The starting design is a 64-residue minibinder that lays two helices against an RpiR family transcriptional regulator from Clostridium. Every structure and outcome here is a computed view of the interface, and none is a lab measurement.

Target sequence: MKSIFLRLYEAQDIASETEKAVIGYLLKNPEDVMNLNVRELADKTFSSPSTIIRMCQRVGFEGYKDFRQTMIYEIASKNNKRDNEIEDVSQYDSISEIIKKVTYKNIASLEETMNLVDDETLEKCVEIIDNAKNICLYGIGASLCVARDAYLKFLRLNKQCTINDDLHSQLLQAKNMNSNDVGIVISYSGYTVEMIECMRIMKENNVPLIAITRNTPSIVAKLGDYVLYIPSTEPTFRSAAMVSRMAQLNIIDLLFTALMNREYEKSLKVIRNNSIEKS

Starting design: SEEFSEEEREEAREAEDALRQYLERGLFNEGAEYLIEYAEEEFEDFEEVQELAEELEEKVEAAR

In silico complex, binder last:
């Protein structure tokens, strides 16, 4: 389930002017919801209870009470996560501490990724990938490694896949894509210039775009037609790169498994035929 | 409060870095326009982002 804050952010695109004012207030003052009923919030935002209820319904809640309870829960969960999070790795850690800290950070990241993934969004992504003439995978640095993992997995399902490891080749591929293809773009920050450049060309060619990026607003998320979110980690977190890579790989495994299950009998036969036999 | 969260500050820094890369690499194209529009809308309260977006916009206009 998407974060309520991201759902509010996205709702601004379709909200009325008065609803935008309520959304803006809540994004800047999220904890005020703890102490405000619908009338008090309406007064603070120079709106009406009916405007607030419509906003809540737009983001998928029955009304303000349901919305408020969910928002309070997410704020409390965020605070408890900070208080109960496994400590980051330290230069002073023993081998035993390193084993525990790294492993538990990855487990926590995978659990958070499970909670971020939207069933409907994943299903749509799988359908687009399944029907695509060519699957074009994009990433740089560590994200290119994740793209390579996806490439190998999709090849086992006898999919037409392309991956390029330099910007010039990536741009050339994007120029030759069309609406029968799919672009899968992996950018943790959501601001990777090379990915923005590839995405602009793919958008010009009406290519469906799937973005894999952190759970915060970003230009890569804005340019994507579908976004599969992974947890956002603090920039000073020593294990952040490991944790983000593991979450990205989990998204790839979700896509691969869902794709395989859609064509179970066909995919199983193809995998057997393409397997490298042990001697 | 109305103070920026650490996450909001990080997002602004990422946007600044992307704008600077566009300027430094001379990428005065439609990608710059997407980034400018995004930065102007999403970071209106961040003076540094707005200044970089304006500079990039001037370069894009000059390149037309």
């Amino acid at each position: 389930m998407k974060s309520i804050f991201l759902r509010l952010y996205e709702a601004q695109d379709i909200a009325s002017e008065t609803e935008k004012a309520v959304i803006g207030y809540l994004l800047k003052n999220p904890e005020d919801v703890m102490n405000l009923n619908v009338r008090e919030l309406a007064d603070k935002t120079f709106s009406s209870p009916s405007t607030i209820i419509r906003m809540c319904q737009r983001v998928g809640f029955e009304g303000y009470k349901d919305f408020r309870q969910t928002m309070i829960y997410e704020i409390a969960s965020k605070n408890n996560k900070r208080d109960n999070e496994i400590e980051d790795v330290s230069q002073y850690d023993s081998i035993s501490e390193i084993i525990k800290k790294v492993t538990y950070k990855n487990i926590a990241s995978l659990e958070e990724t499970m909670n971020l993934v939207d069933d409907e969004t994943l299903e749509k992504c799988v359908e687009i990938i399944d029907n695509a003439k060519n699957i074009c995978l994009y990433g740089i640095g560590a994200s290119l490694c994740v793209a390579r993992d996806a490439y190998l997995k999709f090849l086992r399902l006898n999919k037409q896949c392309t991956i390029n490891d330099d910007l010039h080749s990536q741009l050339l591929q994007a120029k030759n894509m069309n609406s029968n293809d799919v672009g899968i773009v992996i950018s943790y920050s959501g601001y990777t210039v090379e990915m923005i450049e590839c995405m602009r060309i793919m958008k010009e060619n009406n290519v469906p775009l799937i973005a894999i990026t952190r759970n915060t607003p970003s230009i890569v998320a804005k340019l994507g037609d579908y976004v599969l979110y992974i947890p956002s980690t603090e920039p000073t977190f020593r294990s952040a790169a490991m944790v983000s890579r593991m979450a990205q790989l989990n998204i790839i495994d979700l896509l691969f498994t869902a794709l395989m299950n859609r064509e179970y009998e066909k995919s199983l036969k193809v995998i057997r035929n393409n397997s490298i036999e042990k001697s | 409060s109305e103070e920026f969260s650490e996450e909001e500050r990080e997002e602004a820094r990422e946007a600044e870095d992307a704008l600077r890369q566009y300027l430094e690499r001379g990428l005065f194209n439609e990608g710059a326009e997407y980034l400018i529009e995004y930065a102007e809308e999403e970071f209106e309260d961040f003076e540094e982002v707005q200044e970089l977006a304006e500079e990039l916009e001037e370069k894009v206009e000059a390149a037309r």

On the binder's first helix, E10 pairs with target R214, E14 and A15 rest on target Y191, and Q21, Y22 and R25 meet the target helix bearing V193, E194 and E197. Binder N29, in the connecting loop, also reaches E197. The second helix sets Y34, Y38 and E41 against target R200 and the stretch from S218 to L223.

Step 1 is G31W, at a second-helix glycine that only grazes target I196, E197 and R200. The G31W variant is predicted to be a much weaker binder than the starting design. It cannot be placed reliably on the target, probably because a tryptophan has no room where the helices approach so closely.

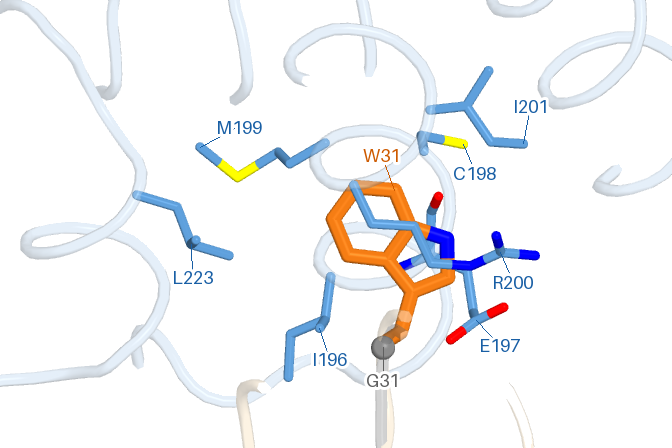
G31W laid onto the earlier pose near target I196, E197 and R200, with the old side chain gray, the new one orange and target residues blue. Only one of the repeated predictions is pictured each time, with dashes for its possible hydrogen bonds; the description keeps to bonds found in a majority of the models.

Step 2 is N29T, where the loop asparagine hydrogen-bonds to target E197 and leans on R200. The result is a tighter predicted binder and becomes the working design. T29 keeps the hydrogen bond and fits against E197, while binder E30 gains a salt bridge with R200. The shorter, branched side chain may settle the loop better.

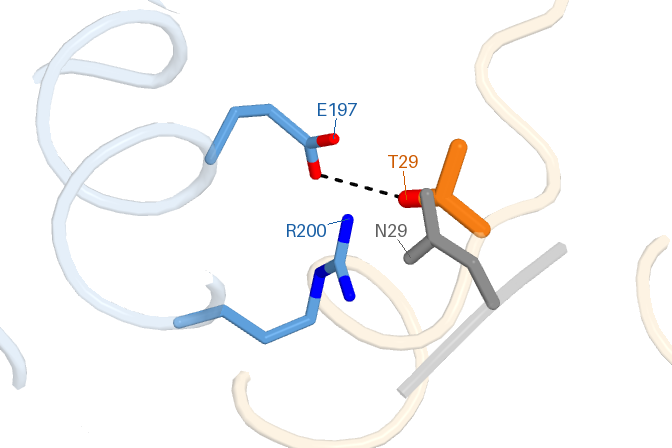
N29T beside target E197 and R200.

Step 3 is E11N, at a first-helix glutamate that hardly reaches target Y191, R214, T216 and P217. Predicted binding improves, and the edit is kept. N11 hydrogen-bonds to R214 and T216, and binder E7 also bonds to T216. A short amide that both donates and accepts hydrogen bonds seems to suit this polar patch.

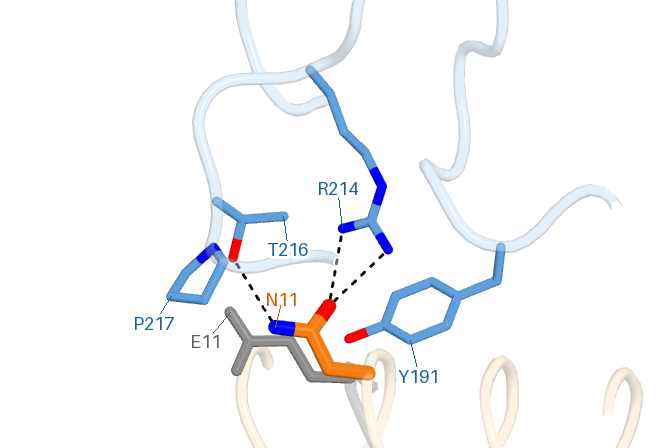
E11N among target Y191, R214, T216 and P217.

Step 4 combines N11E, A32K and Y38K. N11 holds target R214 and T216, A32 brushes E197, and Y38 lies against Y191, S218, I219 and K222, with a hydrogen bond to the S218 backbone. With these edits, the complex is predicted to form far less readily. No dependable pose emerges. Trading a ring for a positive charge beside target K222 is a plausible cause, though the edits cannot be separated.

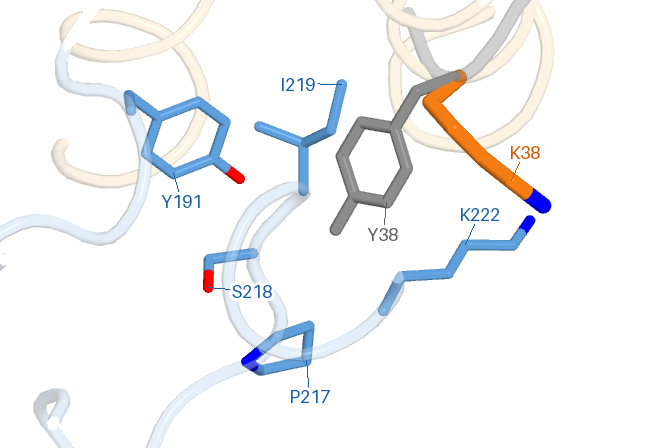
Y38K laid onto the earlier pose near target Y191, I219 and K222.

Step 5 is E2R, in the binder's N-terminal loop, which has no lasting contact with the target. Adding E2R should make no real difference to predicted binding, and E2 stays. The arginine finds no partner either, so the charge reversal is probably too remote to matter.

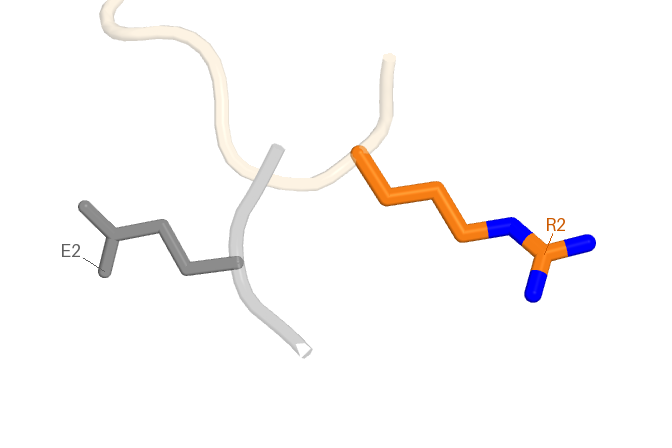
E2R, with the old binder laid onto the new pose and no target residue near enough to draw.

Step 6 combines Y38G, E41K and F43Y. Y38 covers the patch around target I219, E41 pairs with K222, and F43, in the loop after the second helix, touches Y191. This variant is a much weaker predicted binder than the working design. Y43 gains a hydrogen bond to Y191, but G38 scarcely reaches I219, the K222 salt bridge disappears, and binder E7 and N11 lose their bonds to T216. The combined losses likely outweigh that gain.

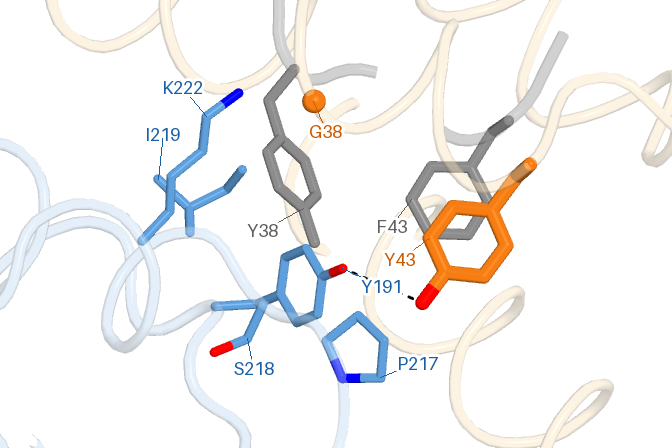
Y38G and F43Y near target Y191, I219 and K222.

Step 7 is F43P alone, replacing the ring that rests on target Y191. The resulting binder is predicted to hold the target far more loosely, and its position becomes uncertain. Proline removes the aromatic contact and constrains the backbone, either of which could be responsible.

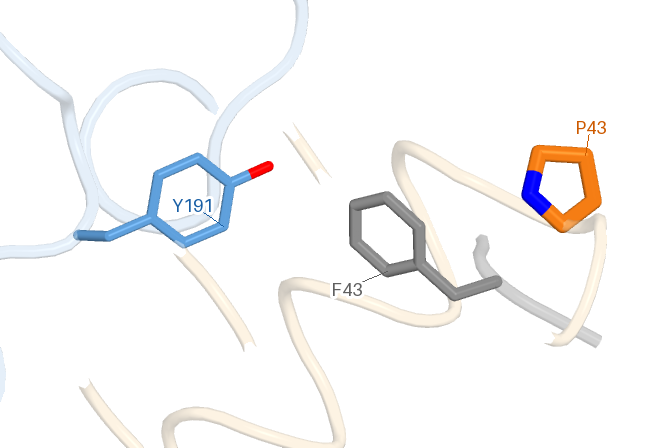
F43P laid onto the earlier pose beside target Y191.

Step 8 is Y38I, at the tyrosine spanning target Y191, S218, I219 and K222. Predicted binding deteriorates sharply. I38 still touches S218 and I219 but loses Y191, K222 and the backbone hydrogen bond, while binder E7 shifts from T216 to S232. Being hydrophobic is apparently not enough here without the reach of a flat ring.

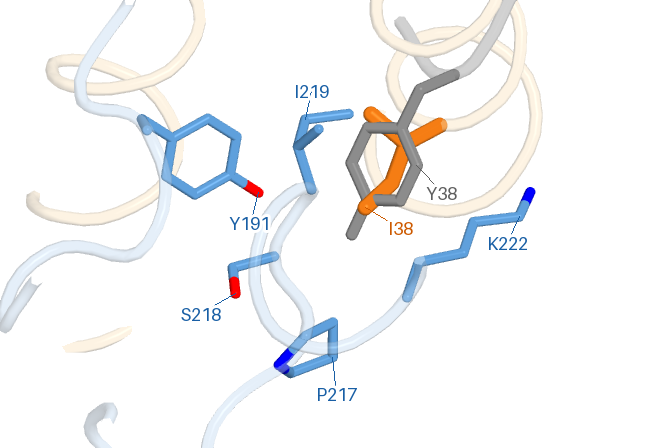
Y38I near target Y191, S218, I219 and K222.

Step 9 is E14Q, where the first-helix glutamate lies against target S189 and Y191. The modelled complex forms about as readily, and E14 stays. Q14 keeps the Y191 contact and gives up S189, suggesting that the charge matters little.

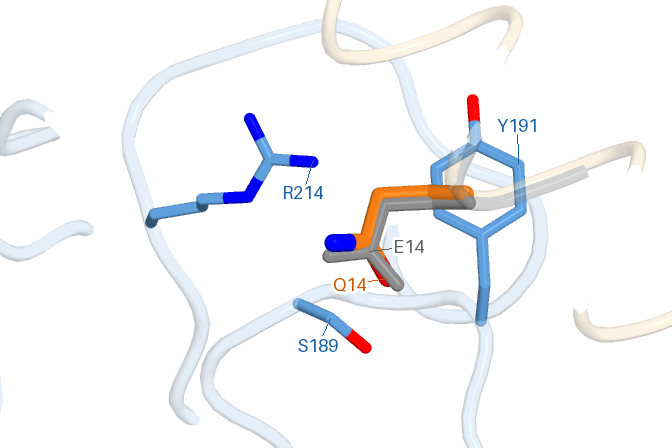
E14Q near target S189, Y191 and R214.

Step 10 combines N11E, Y22F and R25K. N11 bonds to target R214 and T216, Y22 touches V193 and hydrogen-bonds to E197, and R25 pairs with E194. Together they are expected to make binding much weaker. E11 forms a salt bridge with R214 and bonds to Y191 and T216, K25 keeps the E194 pairing, and F22 adds I196. However, the hydroxyl bond to E197 is gone, and binder E7 leaves T216. The contacts do not fully explain so large a drop, although N11E undoes the gain of step 3.

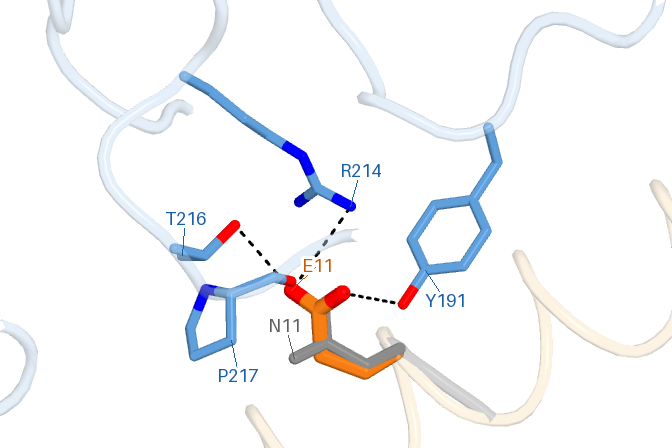
N11E near target Y191, R214 and T216, with the old binder laid onto the new pose.

Step 11 combines E10W, E30Q and Y38F. E10 now touches only target P235, E30 pairs with R200 but sits near the like-charged E204, and Y38 bonds to the S218 backbone while covering its neighbors. This variant is a stronger predicted binder and becomes the working design. W10 spreads over Y188, R214, T233, E234 and P235. Q30 gives up both the salt bridge and the repulsion, and F38 loses the hydrogen bond but keeps the ring contacts and adds P217. The surface buried by tryptophan is a likely contributor, but no edit is tested alone.

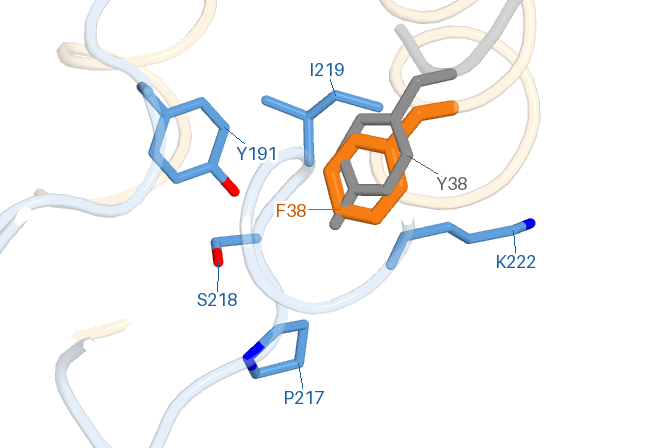
Y38F against target Y191, P217, S218, I219 and K222.

Step 12 is Y34F, at the second-helix ring resting on target R200 and L223. The result is predicted to bind about as tightly, and Y34 stays. F34 makes the same contacts, so the hydroxyl appears dispensable.

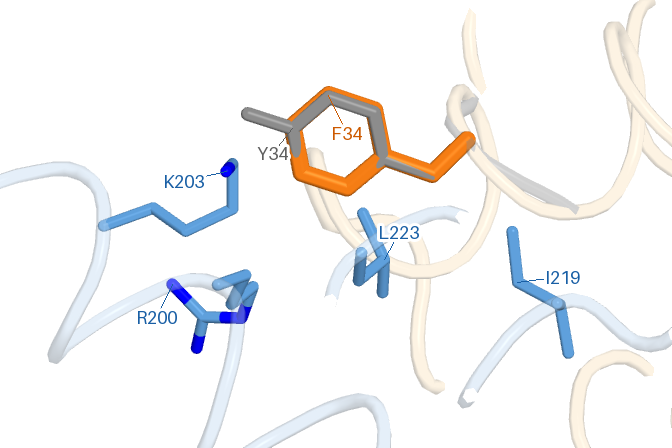
Y34F beside target R200 and L223.

Step 13 combines N11D, Q21W and Y34F. N11 bonds to target R214 and T216, Q21 touches V193, and Y34 lies on R200 and L223. Predicted binding deteriorates greatly. D11 pairs with R214 but loses T216, as does binder E7. W21 adds E197, and W10 slips off Y188 and R214. Since Y34F alone changes little, N11D or Q21W probably disturbs the first helix.

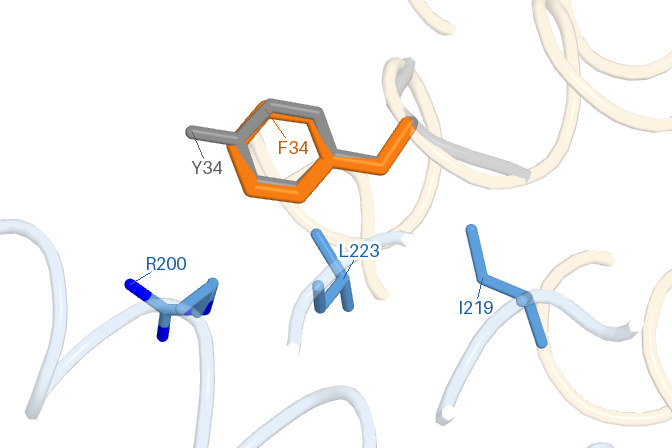
Y34F near target R200, I219 and L223, with the old binder laid onto the new pose.

Step 14 combines Y22F, Y34Q and F38W. Y22 touches target V193 and I196 and bonds to E197, Y34 rests on R200 and L223, and F38 spans Y191 to K222. The complex is predicted to form much less readily. F22 loses the E197 bond, and Q34 loses L223. W38 reaches target Y9 and hydrogen-bonds to Y191, but binder E41 no longer pairs with K222. The larger ring may displace the second helix, though any of the edits could contribute.

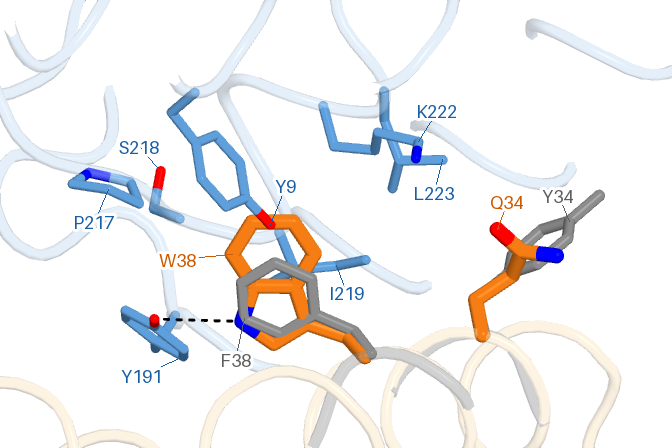
F38W and Y34Q near target Y9, Y191, K222 and L223, with the old binder laid onto the new pose.

The best design is the one from step 11, carrying E10W, E11N, N29T, E30Q and Y38F. Its modelled interface is confident, and it is predicted to bind far better than the start.

Final design: SEEFSEEERWNAREAEDALRQYLERGLFTQGAEYLIEFAEEEFEDFEEVQELAEELEEKVEAAR

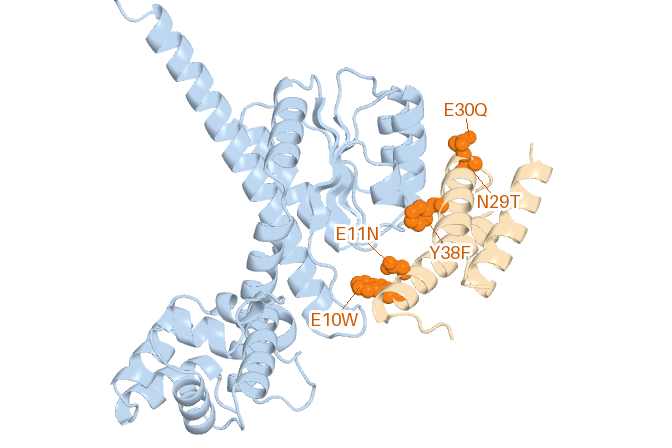
The final complex, with the target pale blue, the binder pale orange and side chains that differ from the start as orange spheres.

Against this target, the predictions favor aromatic rings alongside short, neutral hydrogen bonders. The best design has tryptophan at binder position 10 over target Y188 and P235, and phenylalanine at 38, where tyrosine also serves, across Y191, I219 and K222. Phenylalanine at 43 rests on Y191, and either tyrosine or phenylalanine at 34 covers R200 and L223. Asparagine at 11 suits target R214 and T216, and threonine at 29 suits E197. Binder Y22, R25 and E41 are worth keeping for their bonds to target E197, E194 and K222, although they change only in combinations. The predictions disfavor a bulky residue at 31, proline at 43, an acid at 11 and the loss of the ring at 38, while the charge swaps tried at 2 and 14 make little difference.